The target was the photolyase/cryptochrome alpha/beta domain of Arabidopsis thaliana cryptochrome-1.

Target sequence: GCSIVWFRRDLRVEDNPALAAAVRAGPVIALFVWAPEEEGHYHPGRVSRWWLKNSLAQLDSSLRSLGTCLITKRSTDSVASLLDVVKSTGASQIFFNHLYDPLSLVRDHRAKDVLTAQGIAVRSFNADLL

Starting antibody Fv, with heavy (HC) and light (LC) chains each numbered sequentially: VH: EVQLVQSGAEVKKPGASVKVSCKASGYNITKYVLHWVRQAPGQGLEWIGGILPILGVIKYRRKFQGRVTMTADTSTSTVYMELSSLRSEDTAVYYCTRPLGLYQPRSGGYWGQGTLVTVSS VL: DVQVTQSPSSLSASVGDRVTITCRSSQSIDSIYGLIHLSWYLHKPGKAPQLLIYGASNRASGVPDRFSGSGSGTDFTLTISSLQPEDFATYYCLQTTILSLTFGQGTKVEIK

Predicted complex (target, then binder):
């Protein structure tokens, strides 16, 4: 089956362990879920949204040169969005680079619980994002 | 314009190795997958492997695992494919190719001109 | 992993005939998500393969409009509406992922 790469803050192709693993495994779905409400009191401002838009466009261009593209979704629930993509694509694996802040840890733990309960392999990777 | 120019024909004896080069121009070879494909006489097209330098990943068809090595030299914009322990059935025309991506739907895929490798005793 | 089966393996046809070649993938292809691309190539001995159709249905630059592609999911078709003398060649469907290529076994189109 295919693999989902769940992009969060690692909006790049180079030096991306999750993407590398997914590419070796087979077909790749590159997914970004914009869920600013999940960030709590750290909701991004106008300058941060400008950088995000440009970063997503650049990432999409890089992915298209590889023969895929970036799928973006607006959601209030990132984990629900992942499950929707799994159901529509039949993806068997989800890959992402580990994040260390408390909100991300809680969300990522929930994602692992929900997805593994559905039989989907979830793999996280240590990236030098810090 | 994108061009892929391969090294010249080779004649080899069984058990030897061959290293075929593919010099790319008109694009950054680190950002795109380059594949090697061959066709033996009377046979169809056969994928050998692919290399994507920006991620440091390489994948070989299982049939060639252990006999093939692909490398990229970004300073010279050249990709290499080395096939070892040659047999007569490895006689084929070898191609490098950058297939069409979603980003560039109007341009065709890019193929090198082919390199004939003949393995004979 | 991905397997691609092409039919027929050969056919004989006359100039002007309508020719149809089919390709079946072991995995469903969904271009909306950028998962797997299906392409059609023409190959003549001594020449590099030539791209005809990409994304299942889009003609590559410079390809005559007698060539068309269709299909989705697992079943795909290349059609040549009126065969020309230069069209006698071997045709391949190709399924790609980012790092791998899977060719069908080829369909040789010969003059009757």
């Amino acid at each position: 089956g295919c693999s989902i790469v769940w992009f969060r803050r690692d909006l790049r192709v180079e030096d991306n362990p999750a993407l590398a693993a997914a590419v070796r495994a087979g077909p790749v779905i590159a997914l970004f879920v914009w869920a600013p409400e999940e960030e709590g009191h750290y909701h991004p401002g106008r300058v941060s949204r400008w950088w995000l838009k440009n970063s997503l466009a650049q990432l999409d261009s890089s992915l298209r040169s590889l023969g895929t593209c970036l799928i973006t979704k607006r959601s209030t629930d990132s984990v629900a969005s992942l499950l929707d993509v799994v159901k529509s694509t039949g993806a068997s694996q989800i890959f992402f680079n580990h994040l260390y802040d408390p909100l991300s840890l809680v969300r990522d733990h929930r994602a692992k619980d929900v997805l593994t309960a559905q039989g989907i392999a979830v793999r996280s990777f240590n990236a030098d994002l810090l | 314009e994108v061009q892929l120019v391969q090294s010249g024909a080779e004649v080899k004896k069984p058990g030897a190795s061959v290293k075929v080069s593919c010099k790319a121009s008109g694009y950054n070879i680190t950002k795109y997958v380059l594949h090697w494909v061959r066709q033996a006489p009377g046979q169809g097209l056969e994928w050998i492997g692919g290399i994507l330098p920006i991620l440091g990943v390489i994948k070989y068809r299982r049939k060639f695992q252990g006999r093939v090595t692909m490398t990229a030299d970004t300073s010279t914009s050249t990709v290499y494919m080395e096939l070892s322990s040659l047999r007569s059935e490895d006689t084929a025309v070898y191609y490098c190719t950058r297939p069409l991506g979603l980003y560039q739907p109007r341009s065709g895929g890019y193929w090198g001109q082919g390199t004939l490798v003949t393995v004979s005793s | 992993d991905v397997q691609v089966t092409q039919s027929p393996s050969s056919l004989s046809a006359s100039v002007g005939d309508r020719v149809t070649i089919t390709c079946r993938s072991s995995q469903s292809i969904d271009s909306i998500y950028g998962l797997i691309h299906l392409s059609w190539y023409l190959h003549k001995p001594g020449k590099a393969p030539q791209l005809l159709i990409y994304g299942a249905s889009n003609r590559a630059s410079g390809v005559p409009d007698r060539f068309s592609g269709s299909g989705s999911g697992t079943d795909f078709t290349l059609t040549i509406s009126s065969l020309q003398p230069e069209d006698f060649a071997t045709y391949y469907c190709l399924q790609t992922t980012i790092l791998s290529l899977t060719f069908g076994q080829g369909t040789k189109v010969e003059i009757k």

All structures and binding outcomes below were computed rather than measured.

The first variant, HC leucine 55 to tryptophan, HC tyrosine 103 to leucine and LC tyrosine 33 to histidine, was predicted to bind far worse than the start. HC Leu55 had nestled against target Val13, Leu19 and Ala20, where an indole may be too bulky. No reliable binding pose emerged, however, and no single replacement could be blamed.

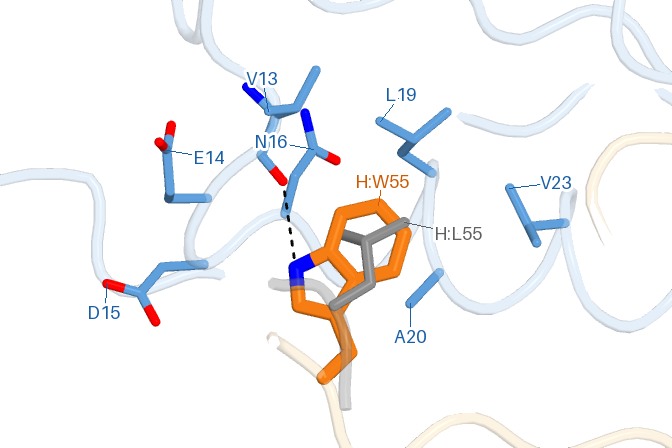
HC leucine 55 to tryptophan near target Val13, Leu19 and Ala20, with the old side chain gray, the new one orange and target residues blue. The close-ups each come from a single predicted structure, whose polar contacts are dashed; the discussion ignores those that don't recur across predictions.

The next variant combined HC isoleucine 54 to histidine, HC glycine 101 to glutamate and LC leucine 35 to tryptophan. Of the two designs, the start was by far the better predicted binder. HC Ile54 had rested on target Val13 and Glu14, while the other two positions made little or no contact. The new complex was too uncertain to explain the loss.

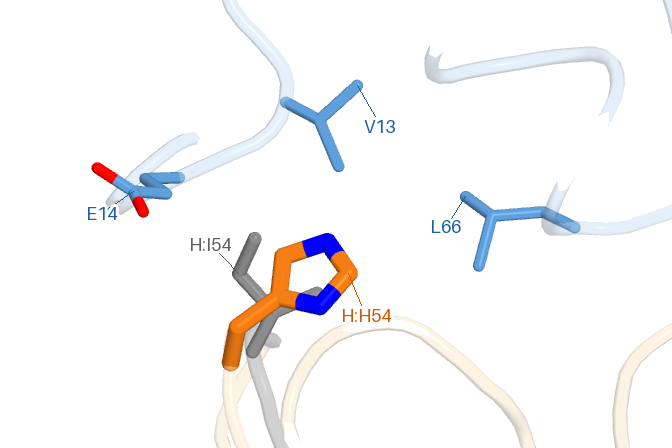
HC isoleucine 54 to histidine beside target Val13, Glu14 and Leu66.

HC tyrosine 103 to tryptophan, LC tyrosine 33 to phenylalanine and LC threonine 97 to valine together looked like a wash in the prediction. HC Trp103 reached beyond target Arg64 to Gly67, Thr68 and Cys69. LC Phe33 added target Ile29 but lost the hydrogen bond to Ser88, and LC Val97 stayed on target Gly26 and Pro27. Broader packing brought no net gain.

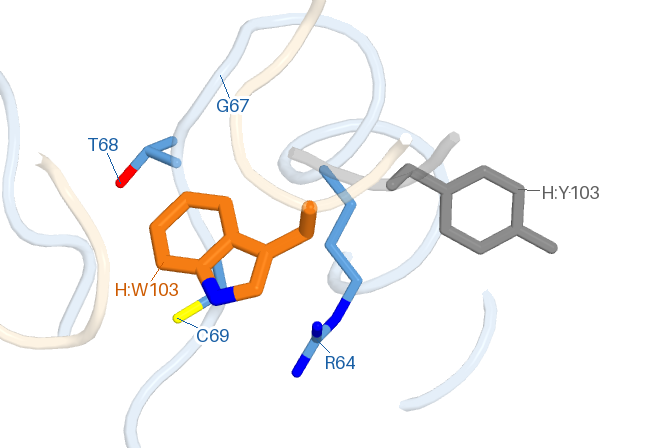
HC tyrosine 103 to tryptophan with target Arg64, Gly67, Thr68 and Cys69.

Relative to the start, HC lysine 31 to aspartate, HC leucine 55 to valine and LC leucine 35 to tryptophan made the predicted interaction far weaker. Valine may be too short to fill leucine's hydrophobic patch, or tryptophan may crowd target Val28 and Ile29, but there was no dependable pose to check either idea.

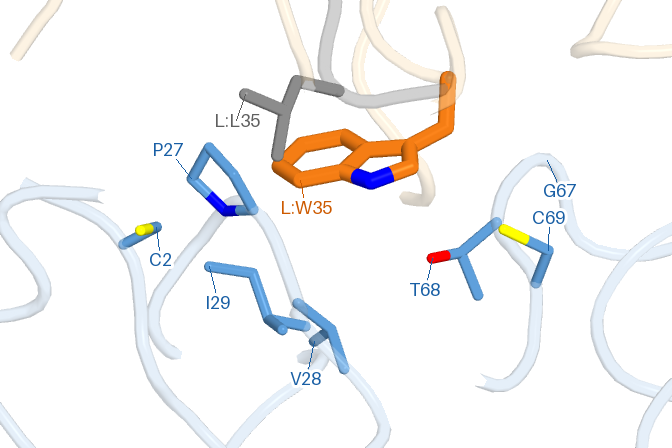
LC leucine 35 to tryptophan near target Pro27, Val28 and Ile29.

LC tyrosine 33 to lysine, on its own, gave what was probably a worse binder in the model. The ring had lain against target Ile71 and Thr89 and hydrogen-bonded to Ser88, whereas lysine only grazed Cys69. In this setting, the flexible chain seemed a poor substitute.

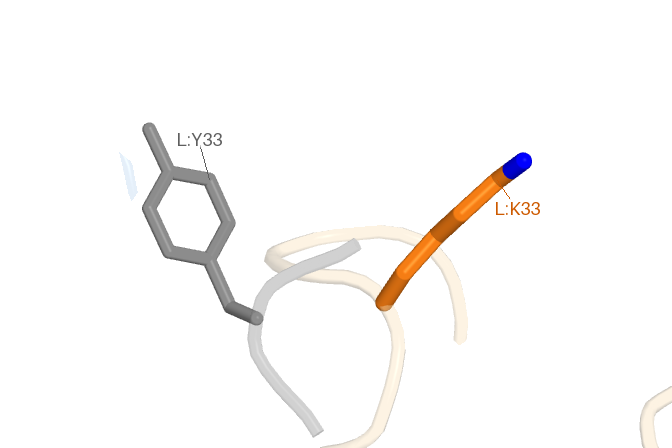
LC tyrosine 33 to lysine, with the old binder overlaid on the new pose.

Between the start and the HC isoleucine 58 to threonine variant, the prediction favored neither. The position gained a hydrogen bond to target Arg24, but through its backbone, so the new hydroxyl may have mattered little.

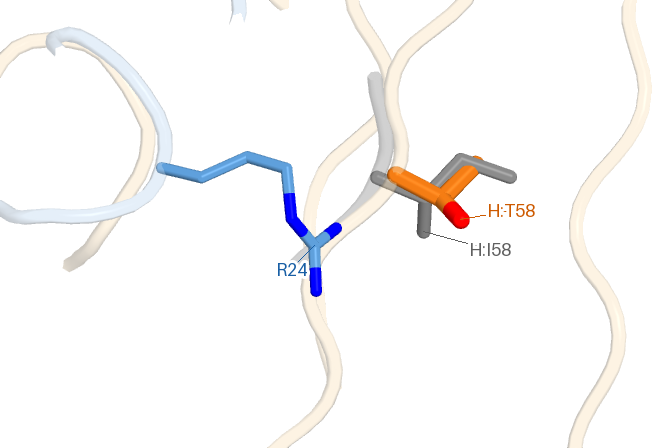
HC isoleucine 58 to threonine beside target Arg24.

HC tyrosine 103 to phenylalanine looked neutral for modelled binding. The ring kept target Arg64 and added Thr68 and Cys69, while HC Lys59 lost its hydrogen bond to the target Arg24 backbone. The tyrosine hydroxyl appeared dispensable.

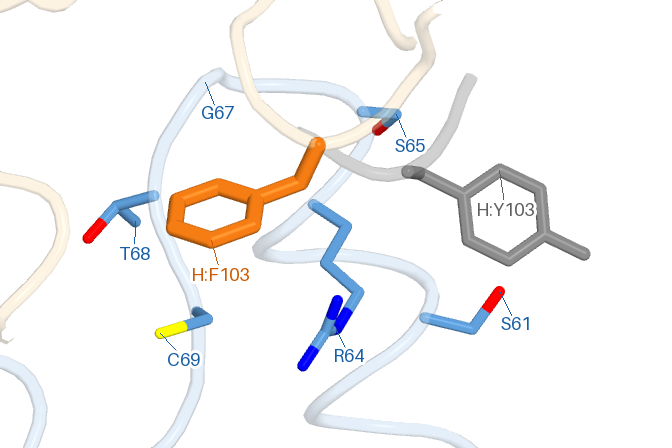
HC tyrosine 103 to phenylalanine with target Arg64, Thr68 and Cys69.

Compared with the start, LC isoleucine 36 to valine made the computed interaction neither stronger nor weaker. Neither side chain touched the target consistently, which likely made the slight trimming harmless.

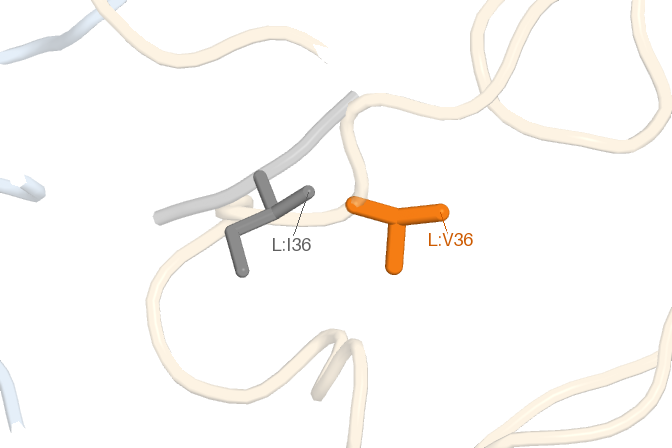
LC isoleucine 36 to valine, with the old binder overlaid on the new pose.

A variant with HC leucine 52 to tyrosine, LC tyrosine 33 to threonine and LC isoleucine 98 to serine was predicted to bind worse. The pose shifted, with HC Tyr52 hydrogen-bonding to target Ser65 and LC Thr33 meeting target Cys69 and Ile71. LC Ile98 had sat among target Val23, Val28, Leu66 and Thr68, and serine only skimmed this largely hydrophobic patch. That was a plausible cause, though it was not tested alone.

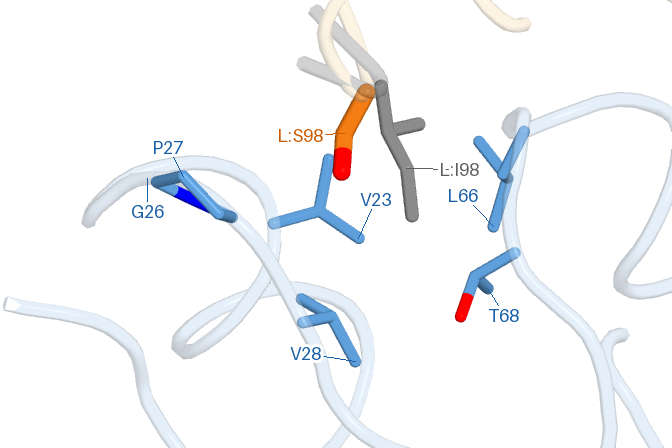
LC isoleucine 98 to serine among target Val23, Val28, Leu66 and Thr68.

HC lysine 31 to tyrosine, HC leucine 55 to glutamine and LC tyrosine 33 to serine came next. The start was expected to be much the better binder of the two. A polar amide may suit target Val13, Leu19 and Ala20 poorly, but the variant could not be placed reliably, leaving the cause open.

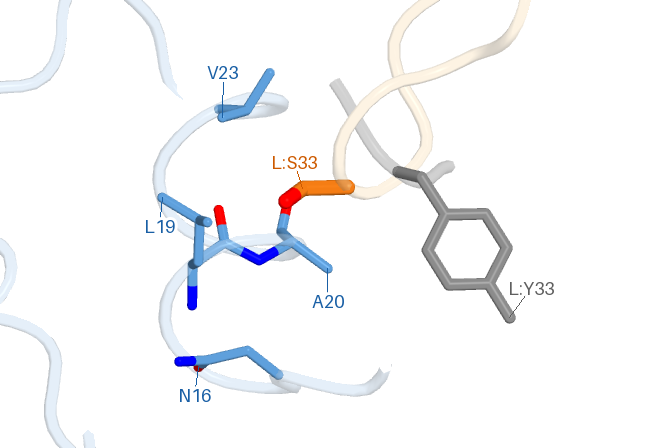
LC tyrosine 33 to serine, overlaid in the new pose with target Asn16, Leu19, Ala20 and Val23.

HC lysine 31 to arginine, HC tyrosine 103 to phenylalanine and LC tyrosine 33 to glycine came out about even with the start in predicted binding. In a shifted pose, HC Arg31 formed a salt bridge with target Glu14, and HC Phe103 covered target Arg64, Gly67 and Thr68. These contacts may have offset the packing lost with the LC ring.

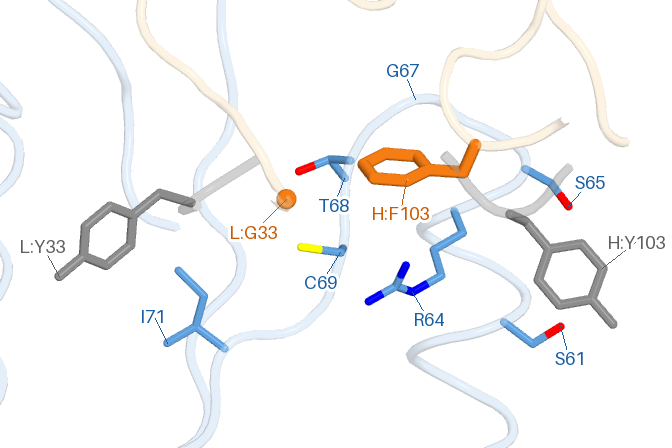
HC tyrosine 103 to phenylalanine and LC tyrosine 33 to glycine near target Arg64, Thr68, Cys69 and Ile71.

Relative to the start, HC tyrosine 103 to aspartate made the predicted interaction stronger, and this became the best design so far. Tyrosine had leaned on target Arg64, whereas aspartate settled against Ser65. Neighboring HC Leu102 now packed against target Arg64 and formed a backbone-to-backbone hydrogen bond with it. The shorter side chain may have allowed an approach that the aromatics did not. Its negative charge may also have suited the arginine, although no salt bridge appeared.

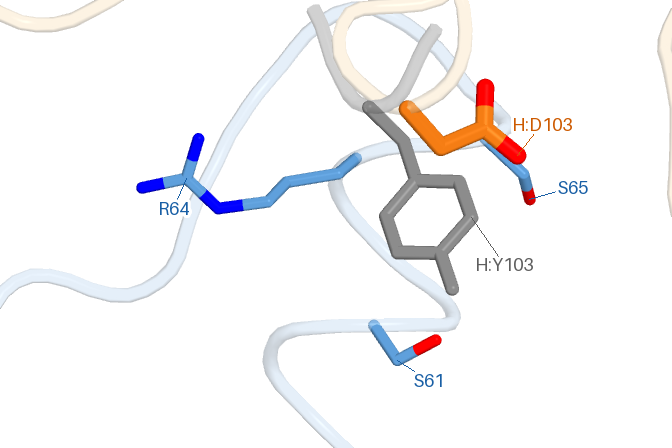
HC tyrosine 103 to aspartate beside target Ser61, Arg64 and Ser65.

On that background, HC valine 33 to arginine, HC aspartate 103 to tyrosine and LC aspartate 30 to leucine gave a worse predicted binder. HC Arg33 hydrogen-bonded to the target Leu66 backbone, HC Tyr103 bonded to target Ser61, and LC Leu30 reached target Thr89. However, HC Val57 and Ile58 let go of target Arg24. Giving up the aspartate probably contributed to the decline.

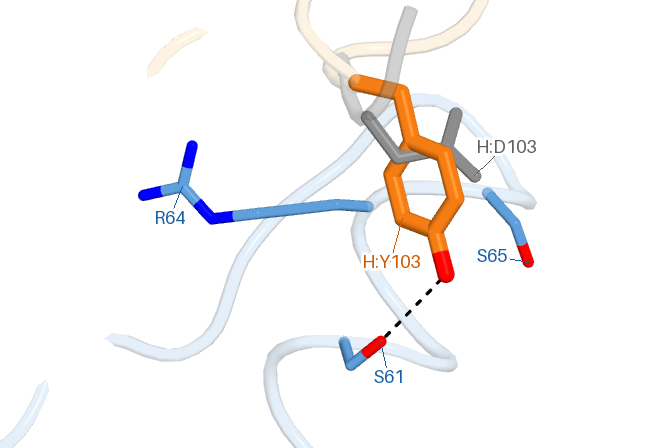
HC aspartate 103 to tyrosine beside target Ser61, Arg64 and Ser65.

LC tyrosine 33 to lysine was then tried with HC Asp103 in place. Neither it nor the best design so far was predicted to bind better than the other. This time lysine retained target Ile71 and hydrogen-bonded to the Leu70 backbone, perhaps balancing the loss of Thr89 and the nearby positive charge of Arg64.

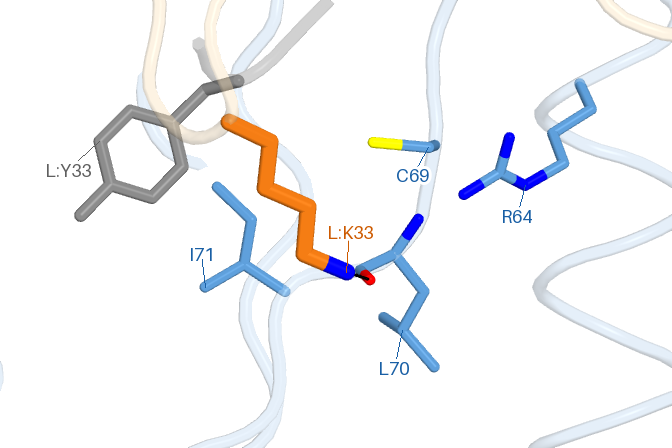
LC tyrosine 33 to lysine with target Arg64, Cys69, Leu70 and Ile71.

HC isoleucine 54 to phenylalanine, HC leucine 102 to glutamine and HC aspartate 103 to histidine looked like a large step backward in the prediction. HC Phe54 kept the same partners. HC Gln102 hydrogen-bonded to target Gly67 and Thr68 but lost leucine's packing and backbone bond with Arg64, while HC His103 left target Ser65 to lie much as the earlier aromatics had. Undoing the leucine and aspartate arrangement was a likely cause, though not an isolated one.

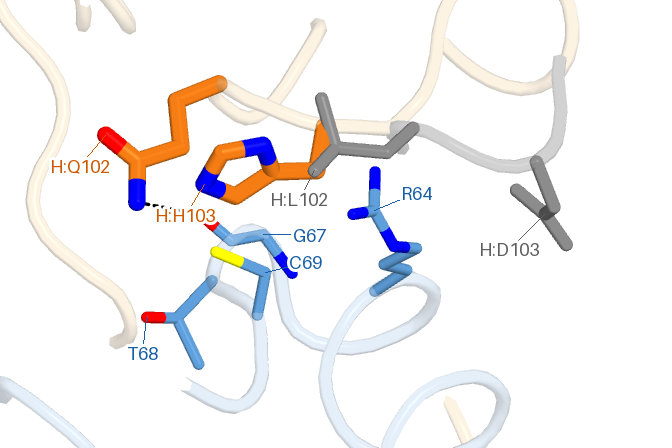
HC leucine 102 to glutamine and HC aspartate 103 to histidine with target Arg64, Gly67, Thr68 and Cys69.

Against the best design so far, HC glycine 101 to glutamine weakened the modelled interaction. Glutamine pressed against target Ser65 and hydrogen-bonded to the Leu66 and Gly67 backbones. Meanwhile HC Leu102 lost its hold on target Arg64, and HC Asp103 came off target Ser65. The added side chain seemingly displaced contacts worth more than its own.

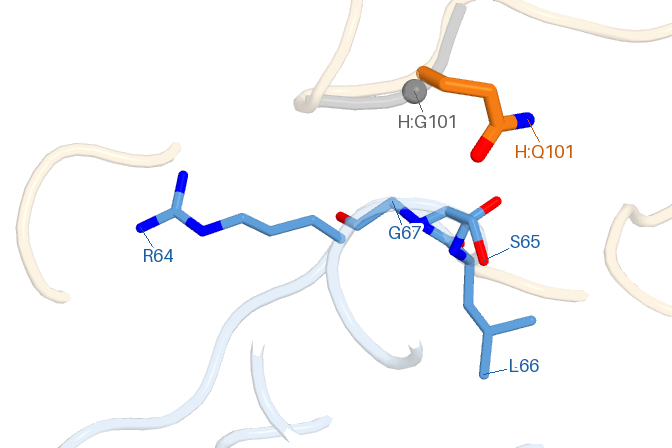
HC glycine 101 to glutamine beside target Arg64, Ser65, Leu66 and Gly67.

The combination of HC isoleucine 54 to valine, HC isoleucine 58 to threonine and LC tyrosine 33 to asparagine was predicted to bind better, and all three replacements were carried forward. HC Val54 still met target Val13 and Glu14, and HC Thr58 kept an existing backbone bond to target Arg24. LC Asn33 hydrogen-bonded to target Thr68 and lay against Cys69 and Ile71, while LC Ile32 gained target Ile29. A compact amide may fit this partly polar edge well, but the credit belonged to the set.

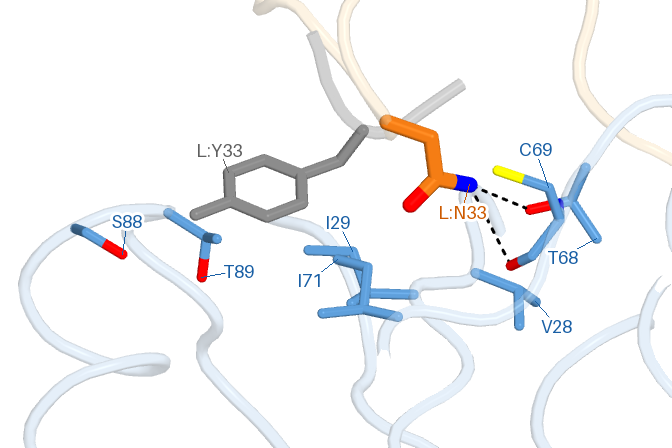
LC tyrosine 33 to asparagine near target Ile29, Thr68, Cys69 and Ile71.

Between the best design so far and its HC threonine 30 to lysine variant, the prediction slightly favored the variant, which was kept. Neither residue made a lasting contact with the target, so the contacts did not explain the gain.

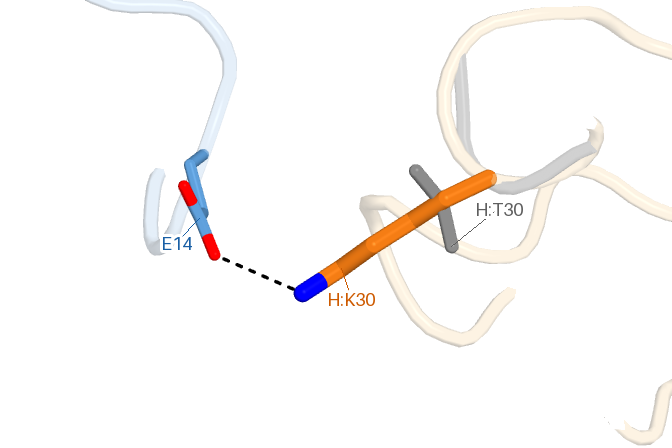
HC threonine 30 to lysine with target Glu14.

The best design overall carried HC Lys30, Val54, Thr58 and Asp103 with LC Asn33. Its interface was modelled with confidence, and it was predicted to bind far better than the start.

Final sequence: VH: EVQLVQSGAEVKKPGASVKVSCKASGYNIKKYVLHWVRQAPGQGLEWIGGILPVLGVTKYRRKFQGRVTMTADTSTSTVYMELSSLRSEDTAVYYCTRPLGLDQPRSGGYWGQGTLVTVSS VL: DVQVTQSPSSLSASVGDRVTITCRSSQSIDSINGLIHLSWYLHKPGKAPQLLIYGASNRASGVPDRFSGSGSGTDFTLTISSLQPEDFATYYCLQTTILSLTFGQGTKVEIK

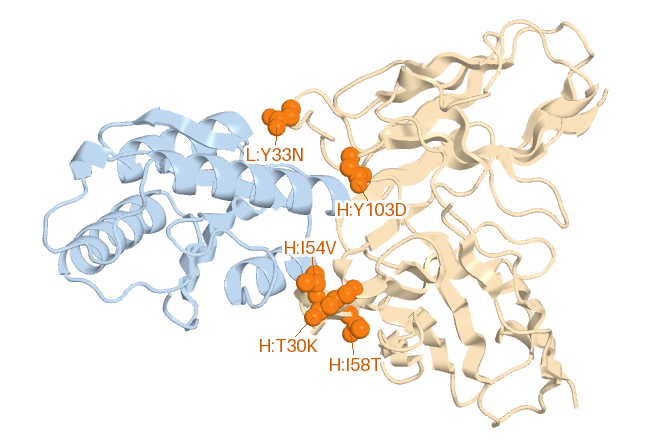
The final complex, with the target pale blue, the binder pale orange and side chains that differ from the start as orange spheres.

The predictions favored an aliphatic core: HC Leu55 on target Val13, Leu19, Ala20 and Val23, HC Leu52 on target Leu66, and LC Ile98 and Leu99 around target Val23. Beside it, HC Val57, Thr58 and Lys59 held target Arg24 through packing and hydrogen bonds involving the backbone. The clearest single gain came from a small acidic residue at HC 103, with glycine at HC 101 and leucine at HC 102, against target Arg64 and Ser65. LC 33 did not need a ring, and its preferences depended on context. The predictions argued against glutamine at HC 101 and, less certainly because they were only changed in combinations, against replacing HC Leu55, HC Leu102 or LC Ile98, or placing tryptophan at LC 35. Extra hydrogen bonds were not favored where they cost the packing around target Val23 or Arg64.